Fitting an antibody to a response regulator receiver protein

The site on this response regulator receiver protein from Niabella posed a mixed chemical problem. Its helices exposed leucine, isoleucine and methionine side chains beside lysine and arginine, while neighbouring loops added aspartates, a proline and another arginine. A binder had to cover the nonpolar surface without burying those charges unpaired.

Target sequence: MKTGKEIFIVDDDSIHRLLMSKLFARQNKGYKLDFFENGQKAMDVLETAIADNPSGIPDIILLDIEMPVMNGWQFMNKYRLLPPEIKDRISVYMVSSSFSDEDQERVKSYPEIVDYIVKPLRIEKIIELMN

Starting antibody Fv: VH: QVQLVQSGAEVKKPGASVKVSCKASGYSNNFSLLNWVRQATGQGLEWMGWMDPDDGDTGYAQKFQGRVTMTRNTSISTAYMELSSLRSEDTAVYYCARQEFDYDSVGYKETMVWGQGTTVTVSS VL: QSVLTQPPSVSAAPGQKVTISCSGSSSNIGSRNVYWYQQLPGTAPKLLIYSNNKRQSGIPDRFSGSKSGTSATLGITGLQTGDEADYYCGTYENDSEVTYVFGGGTKLTVL

The two are predicted to dock like this:
Amino acid sequence: MKTGKEIFIVDDDSIHRLLMSKLFARQNKGYKLDFFENGQKAMDVLETAIADNPSGIPDIILLDIEMPVMNGWQFMNKYRLLPPEIKDRISVYMVSSSFSDEDQERVKSYPEIVDYIVKPLRIEKIIELMN
Amino acid sequence: QVQLVQSGAEVKKPGASVKVSCKASGYSNNFSLLNWVRQATGQGLEWMGWMDPDDGDTGYAQKFQGRVTMTRNTSISTAYMELSSLRSEDTAVYYCARQEFDYDSVGYKETMVWGQGTTVTVSS
Amino acid sequence: QSVLTQPPSVSAAPGQKVTISCSGSSSNIGSRNVYWYQQLPGTAPKLLIYSNNKRQSGIPDRFSGSKSGTSATLGITGLQTGDEADYYCGTYENDSEVTYVFGGGTKLTVL
């Protein structure tokens, strides 16, 4: 039984993954964090969860734009093909150290994206996501 | 404001080990990573690894895997770097450097405080 | 040799401006935050710039940082004789584990 939110952190930046792990741990909440170093690994786990283990479907995906193998935009192009019932359960946020005007405009073309976040996440945003 | 004071200079023979200490004074609630960095005479800075002083978690540079161990004693606010199987090319000044990450509501900030350095000389 | 390439030395007169470059790759500077350090003779390094262009508290605004593509630049205006030091860039570089690398260093001489 799920007792807190499950968050996928999809980011090829190992220091960012380490800092996020430590920062969430300081909040003393029962959140579950799953880390993926590229979009393909995250997509594989998501698709397996949809097929075989619905309790493994995350509540939130924090999705970095720049990644090897499958970047954040390529992930979103696969993600948008998922059933609406699944996508309604997940809040997707795009994450980057900076957002160009082109990136900001591109975010608007994906109604599945809730918002974008500039790295590093601030304590206020972490608290907001945990609600 | 955190300050770092390191142990004194060491002279070692090849094949021995050295353990350098780094004592923190002052107080900070910020998340931090303690880095170890060395510098041979007339050379640049070389990163050796990090340790999280809260839980003891570590990550080592590949060059030092198998020879370096980073630990801490939280009761005396002291971190340690031990380098084994010493060679003459390990002669250097060894620094601890505390990187703090401040995620408060005003805005994200980083600070870094360095110890004074510990000279380790490896000679036959 | 360092994965991050810096010129070995630069010089300028007091009151002038100097820039120090740091060249890397898409796997480090191109996708990671850049740090700059000052090391005065006989002392430990001091952080100047983090997050590419943000000054650590207490660093004067005549020090600035920027990055474009796979290169980063430290700018110093209004040079003073006390700025004579070695300057290093640094960044993270590994996808799977946290790894940090310094540039080879640049000696600044104020003439």

All structures and binding outcomes described here were computed, and none was measured. Residues are numbered sequentially along each chain, not by an antibody convention. Each variant was made from, and compared with, the best design so far, called the parent.

1. Light-chain Asp95 to Asn was paired with light-chain Val98 to Ser. Asp95 had only grazed the target, whereas Val98 had rested against target Ser14, Ile15 and Leu18. The variant was expected to be a far weaker binder and was dropped. No reliable bound arrangement emerged. Serine may have left the two nonpolar target side chains poorly covered, although the lost aspartate charge could also have mattered.

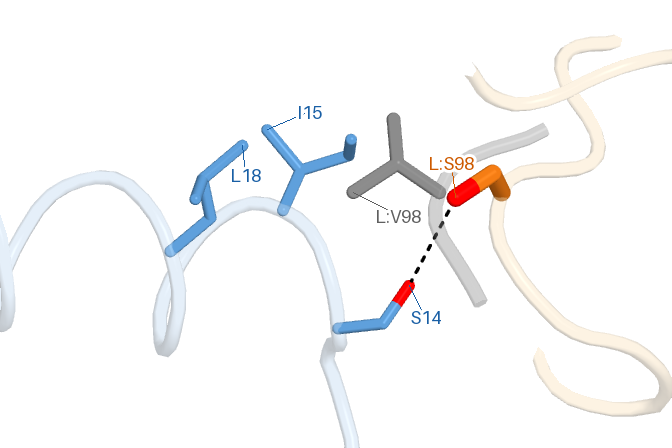
Light-chain Val98 to Ser beside target Ser14, Ile15 and Leu18, with the old side chain gray, the new one orange and target residues blue. These views use one predicted model apiece and draw its polar contacts as dashes; the description keeps to bonds found in a majority of the models.

2. Heavy-chain Phe101, which lay against target Leu19, became Ser, as did light-chain Asn94, which brushed target Ser14. By the model, binding was far less likely, so the parent stayed. The antibody could not be placed with confidence. A plausible cause was the loss of the ring over Leu19, which a small polar side chain could hardly replace.

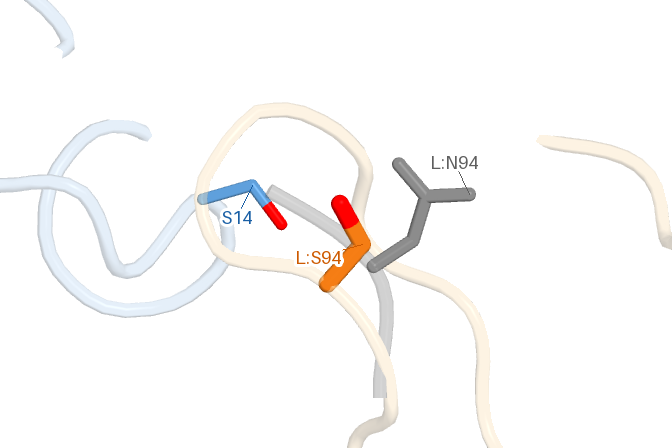
Light-chain Asn94 to Ser near target Ser14, with the variant laid onto the parent's pose.

3. The swaps were heavy-chain Asp57 to Tyr and Tyr108 to Asn. Asp57 had formed a salt bridge with target Lys22, and Tyr108 had covered target Pro120. This variant was set aside as a much weaker predicted binder. Its position on the target was uncertain. Aromatic rings pack well against proline, so losing that contact may have been costly, but the change beside Lys22 could have contributed.

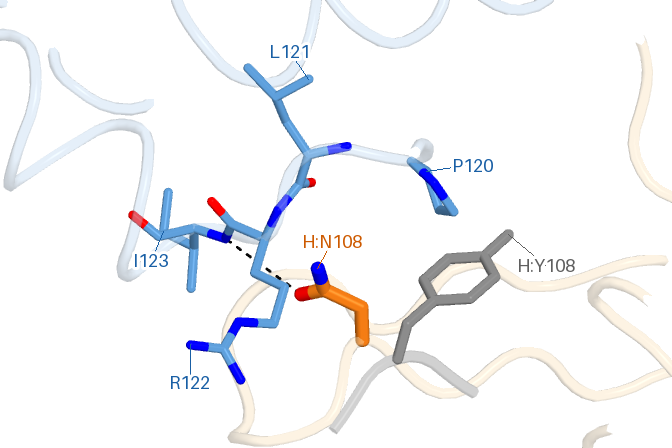
Heavy-chain Tyr108 to Asn beside target Pro120, Leu121, Arg122 and Ile123.

4. Heavy-chain Gly107 to Glu accompanied light-chain Asn94 to Ser. The old residues had made glancing contact with target Arg122 and Ser14, respectively. The variant was expected to be a stronger binder and became the parent. Glu107 still only skimmed Arg122 and Ser94 had no steady partner, but the backbone of heavy-chain Val106 gained a hydrogen bond to Arg122. The heavy-chain loop may have settled more favourably there. Tolerance of Ser94 also pointed to Phe101 as the important loss in variant 2.

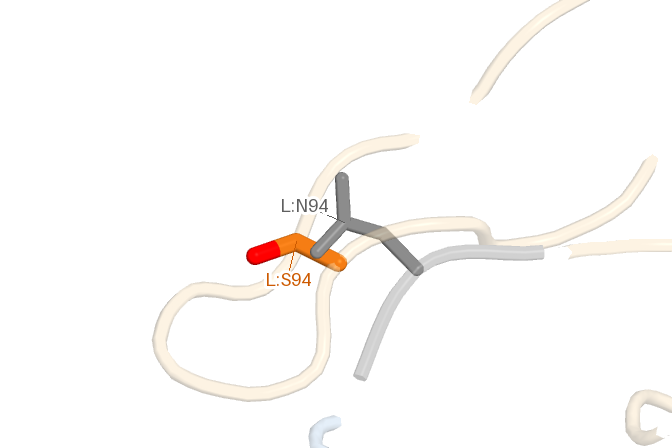
Light-chain Asn94 to Ser, with no target residue near enough to be drawn.

5. Heavy-chain Leu33 to Phe was combined with heavy-chain Ser105 to Glu. Leu33 had just reached target Ile15 and Leu18, and the Ser105 backbone had hydrogen-bonded to target Arg122. The model made this variant less likely to bind, and neither swap was kept. Phe33 packed against target Ile15, Leu18, Leu19 and Lys22, while Glu105 preserved the backbone bond. These contacts did not explain the decline, a reminder that more contact need not mean a better fit.

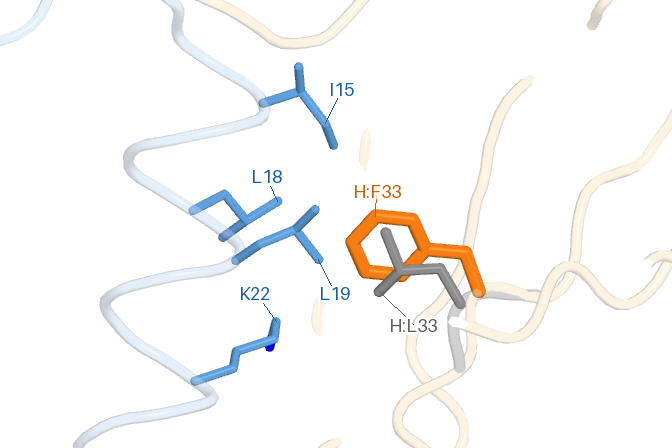
Heavy-chain Leu33 to Phe among target Ile15, Leu18, Leu19 and Lys22.

6. Heavy-chain Leu33, at the edge of target Ile15 and Leu18, became Lys, and heavy-chain Asp54, salt-bridged to target Arg26, became Phe. A far weaker binder was expected, and the parent stood. No dependable complex was obtained. Placing a charge near nonpolar side chains and depriving an arginine of its partner were both plausible penalties.

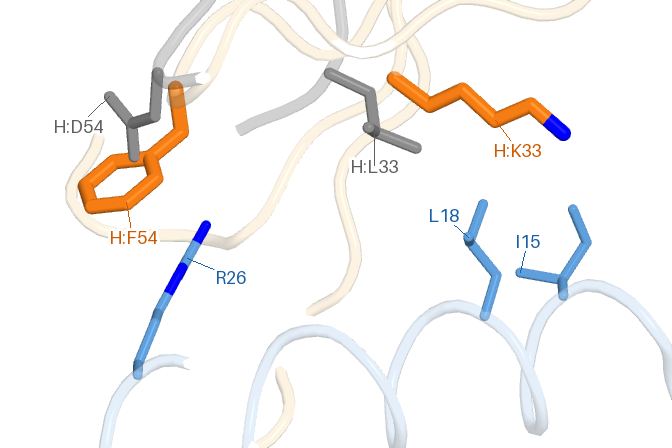
Heavy-chain Leu33 to Lys and Asp54 to Phe, with target Ile15, Leu18 and Arg26.

7. Isoleucine replaced both heavy-chain Leu33, loosely touching target Ile15 and Leu18, and heavy-chain Phe101, seated on target Leu19. The variant was far less likely to bind, by the model, and was discarded. It had no trustworthy pose. Both swaps preserved nonpolar character, so shape probably mattered: isoleucine branches close to the backbone and lacks the flat face of phenylalanine.

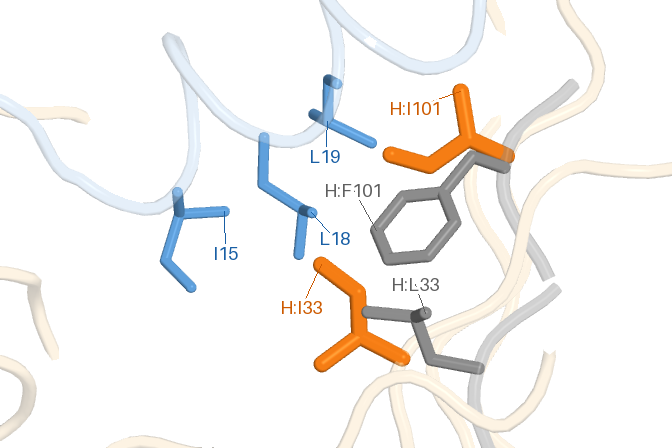
Heavy-chain Leu33 to Ile and Phe101 to Ile, with target Ile15, Leu18 and Leu19.

8. This variant carried heavy-chain Leu33 to Thr and Asp57 to Gly, plus light-chain Arg32 to Lys. Leu33 had grazed target Ile15 and Leu18, Asp57 had paired with target Lys22, and Arg32 had engaged target Asp12 and Asp13. Expected binding was about the same, and the parent was retained. Thr33 brushed Ile15, and Lys32 kept the salt bridge to Asp12. Lys22 lost its bridges to heavy-chain positions 55 and 57 but gained one to heavy-chain Asp54, suggesting that neighbouring aspartates could stand in for one another.

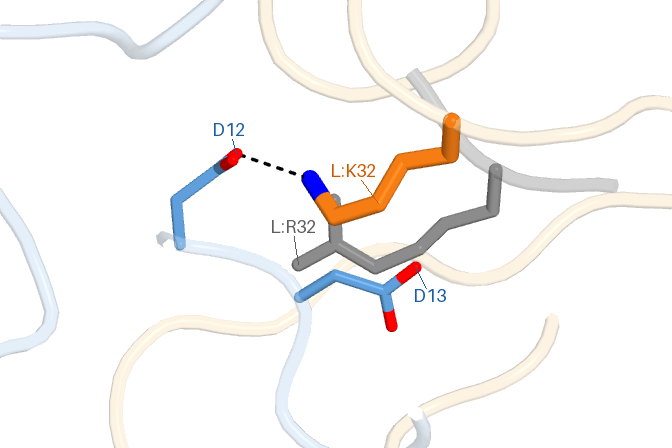
Light-chain Arg32 to Lys beside target Asp12 and Asp13.

9. Heavy-chain Asp104 to Ile came with light-chain Glu97 to Asp. Asp104 had scarcely touched target Arg122 and Ile123, and the Glu97 backbone had hydrogen-bonded to target Ser14. The model found binding about equally likely, so the swaps were not carried forward. Both new residues repeated the old contacts, as was reasonable for one marginal contact and one bond made through the backbone.

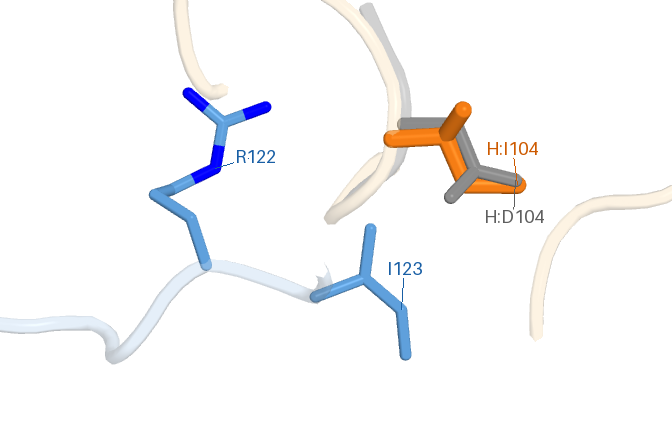
Heavy-chain Asp104 to Ile near target Arg122 and Ile123.

10. Heavy-chain Asp55, a salt-bridge partner of target Lys22, became Tyr, and heavy-chain Ser105, whose backbone bonded to target Arg122, became Val. The result was expected to be a much weaker binder and was rejected. No convincing placement was found. Variant 8 had tolerated losing the Asp55 bridge, so the trouble may have been tyrosine's bulk among the aspartates, or valine's effect on its own loop.

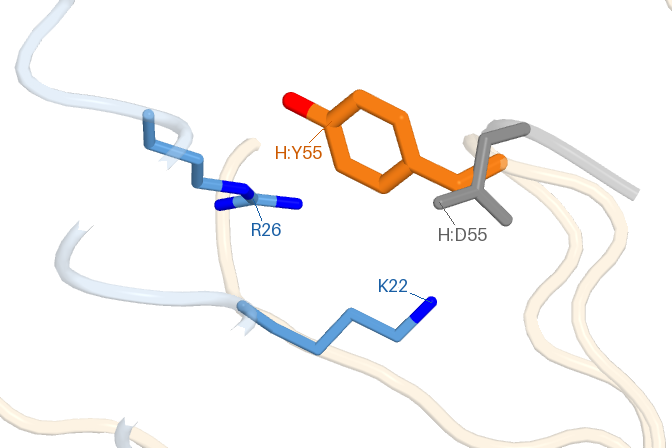
Heavy-chain Asp55 to Tyr near target Lys22 and Arg26, with the variant laid onto the parent's pose.

11. The swaps were heavy-chain Phe31 to Ile and Tyr103 to Phe. Phe31 had lain against target Leu19 and Lys22, and Tyr103 against target Leu23 and Pro120. By the model, this variant was far more likely to bind, and it became the parent. Ile31 contacted target Lys22, Leu23 and Arg26, while Phe103 added target Leu19 and Met20 to its contacts. The backbone of heavy-chain Asn30 also bonded to Arg26. The smaller residue at 31 may have made room for the ring at 103 to cover more of the helix.

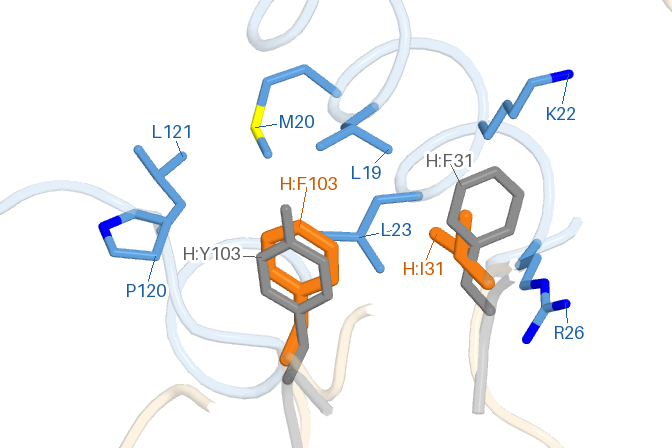
Heavy-chain Phe31 to Ile and Tyr103 to Phe, with target Leu19, Met20, Lys22, Leu23, Arg26 and Pro120.

12. Heavy-chain Phe103 to Tyr and Asp104 to Tyr were joined by light-chain Arg32 to Ser. On the target, Phe103 had covered Leu19, Met20, Leu23 and Pro120, Asp104 had leaned on Ile123, and Arg32 had bridged Asp12 and Asp13. A stronger binder was expected, and all three swaps were kept. Tyr103 retained the helix packing, exchanged Pro120 for target Leu121 and bonded backbone to backbone with Ile123. Tyr104 packed against Ile123 and hydrogen-bonded to target Arg26. Light-chain Ser31 and Ser32 bonded to Asp12 and Asp13, respectively. Together, the new hydrogen bonds apparently outweighed the lost salt bridges.

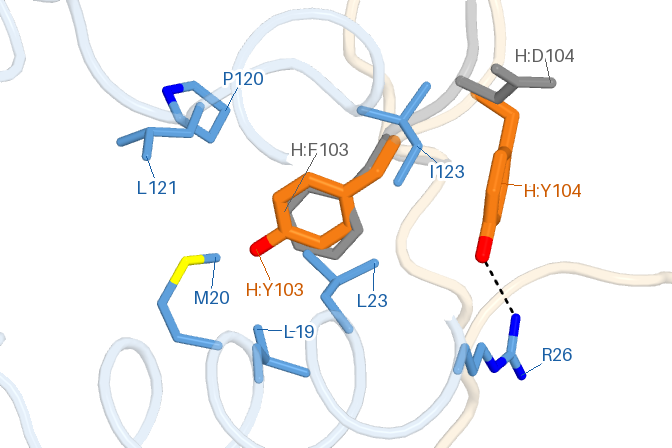
Heavy-chain Phe103 to Tyr and Asp104 to Tyr, with target Leu19, Met20, Leu23, Arg26, Leu121 and Ile123.

13. Heavy-chain Ile31 to Phe was paired with light-chain Tyr92 to Ala. Ile31 had touched target Lys22, Leu23 and Arg26, and Tyr92 had covered target Ile15. The variant was much less likely to bind, by the model, and the parent remained. Both positions kept their partners, but hydrogen bonds from heavy-chain Tyr103 and Tyr104 and light-chain Ser31 disappeared. Extra bulk at 31, thinner cover at 92, or both may have disturbed the wider fit.

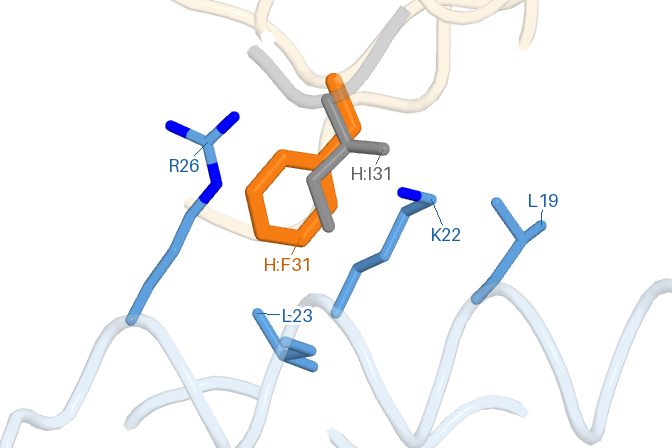
Heavy-chain Ile31 to Phe beside target Leu19, Lys22, Leu23 and Arg26.

14. Three heavy-chain swaps came together: Ile31 to Phe, Tyr103 to Val and Glu107 to Arg. Ile31 and Tyr103 had packed around target Leu23, while Glu107 had skimmed target Arg122. This variant was expected to be a weaker binder and was not kept. Phe31 returned to target Leu19 and Lys22. Val103 held Leu23 and the backbone bond to target Ile123, and added one to Arg122, but lost target Leu19, Met20 and Leu121. Reduced nonpolar coverage was a likely cause, though repulsion between the arginines was also possible.

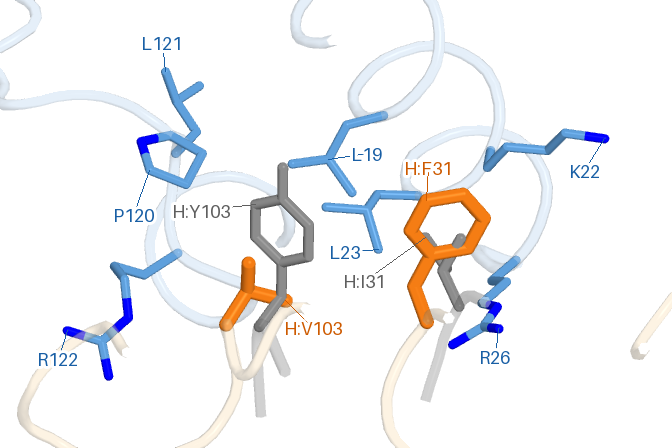
Heavy-chain Ile31 to Phe and Tyr103 to Val, with target Leu19, Lys22, Leu23, Arg26, Leu121 and Arg122.

15. Heavy-chain Tyr103 to Phe accompanied heavy-chain Val106 to Pro. Tyr103 had covered target Leu19, Met20, Leu23 and Leu121, and the Val106 backbone had bonded to target Arg122. Predicted binding was essentially unchanged, leaving the parent in place. Phe103 kept the helix contacts, traded Leu121 for target Pro120 and lost the bond to target Ile123, while Pro106 preserved the bond to Arg122. The ring at 103 therefore seemed more important than its hydroxyl.

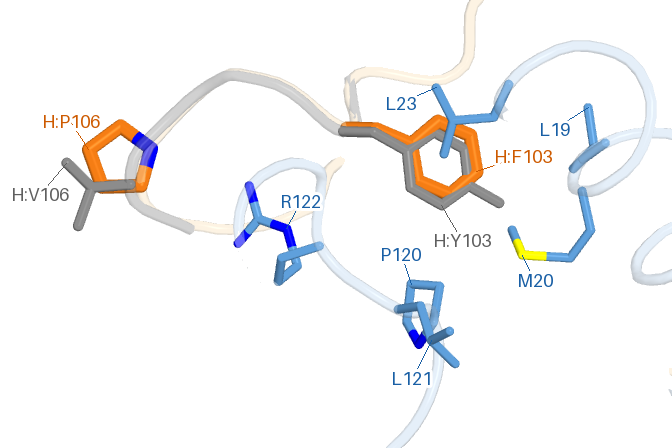
Heavy-chain Tyr103 to Phe and Val106 to Pro, with target Leu19, Met20, Leu23, Pro120, Leu121 and Arg122.

16. Heavy-chain Ile31, against target Lys22, Leu23 and Arg26, became Ser, and heavy-chain Phe101, against target Leu19, became Tyr. The model made binding far less likely, and both swaps were dropped. Each new hydroxyl-bearing residue hydrogen-bonded to Arg26, and Tyr101 still covered Leu19. However, the pose shifted, heavy-chain Tyr103 left target Leu19 and Met20, and heavy-chain Asn29 lost its backbone bond to Arg26. The new polar contacts probably could not repay the lost packing.

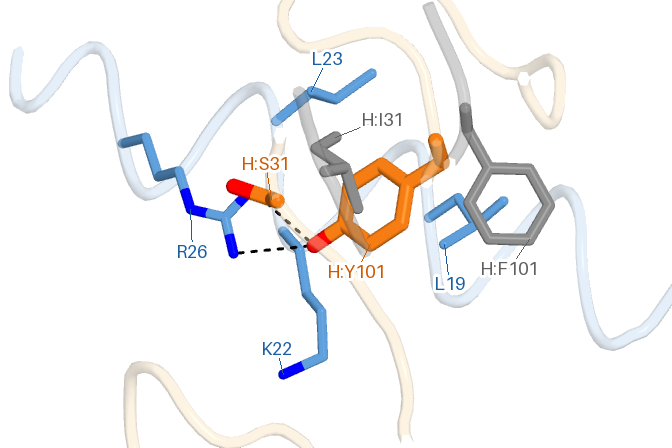
Heavy-chain Ile31 to Ser and Phe101 to Tyr, with target Leu19, Lys22, Leu23 and Arg26.

The best design overall was variant 12, which had a confidently modelled interface and was expected to be a far stronger binder than the start. It differed by heavy-chain Phe31 to Ile, Asp104 to Tyr and Gly107 to Glu, and light-chain Arg32 to Ser and Asn94 to Ser.

Final sequence: VH: QVQLVQSGAEVKKPGASVKVSCKASGYSNNISLLNWVRQATGQGLEWMGWMDPDDGDTGYAQKFQGRVTMTRNTSISTAYMELSSLRSEDTAVYYCARQEFDYYSVEYKETMVWGQGTTVTVSS VL: QSVLTQPPSVSAAPGQKVTISCSGSSSNIGSSNVYWYQQLPGTAPKLLIYSNNKRQSGIPDRFSGSKSGTSATLGITGLQTGDEADYYCGTYESDSEVTYVFGGGTKLTVL

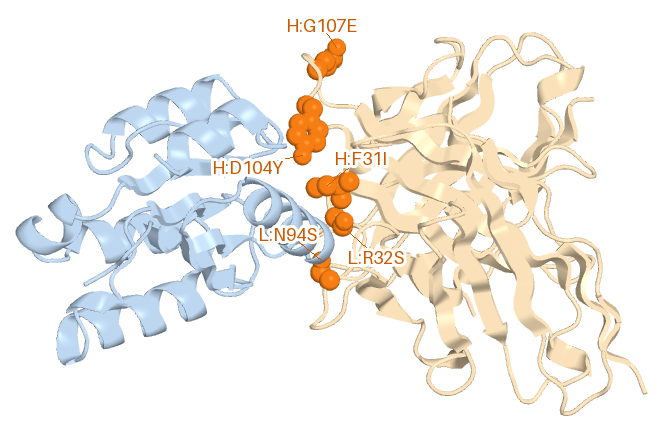
The final complex, with the target pale blue, the binder pale orange and side chains that differ from the start as orange spheres.

For this target, the predictions favoured closely fitted nonpolar cover over the helix: isoleucine at heavy-chain 31, phenylalanine at heavy-chain 101, and either aromatic ring tried at heavy-chain 103. Light-chain Tyr92 and Val98 and heavy-chain Trp50 extended that cover across target Ile15 and Leu18, and heavy-chain Tyr108 lay on target Pro120. Around the rim, they favoured heavy-chain aspartates at 52, 55 and 57 facing target Lys22, heavy-chain Tyr104 reaching target Arg26, backbone bonds to target Arg122 and Ile123, and light-chain serines at 31, 32 and 94 bonding to target Asp12 through Ser14.

They disfavoured variants that replaced heavy-chain Phe101, cut the packing residues down to small ones, put aromatics among the heavy-chain aspartates near Lys22, or added bulk or charge at heavy-chain 33. Because the swaps always came in groups, each single-position preference remained an inference.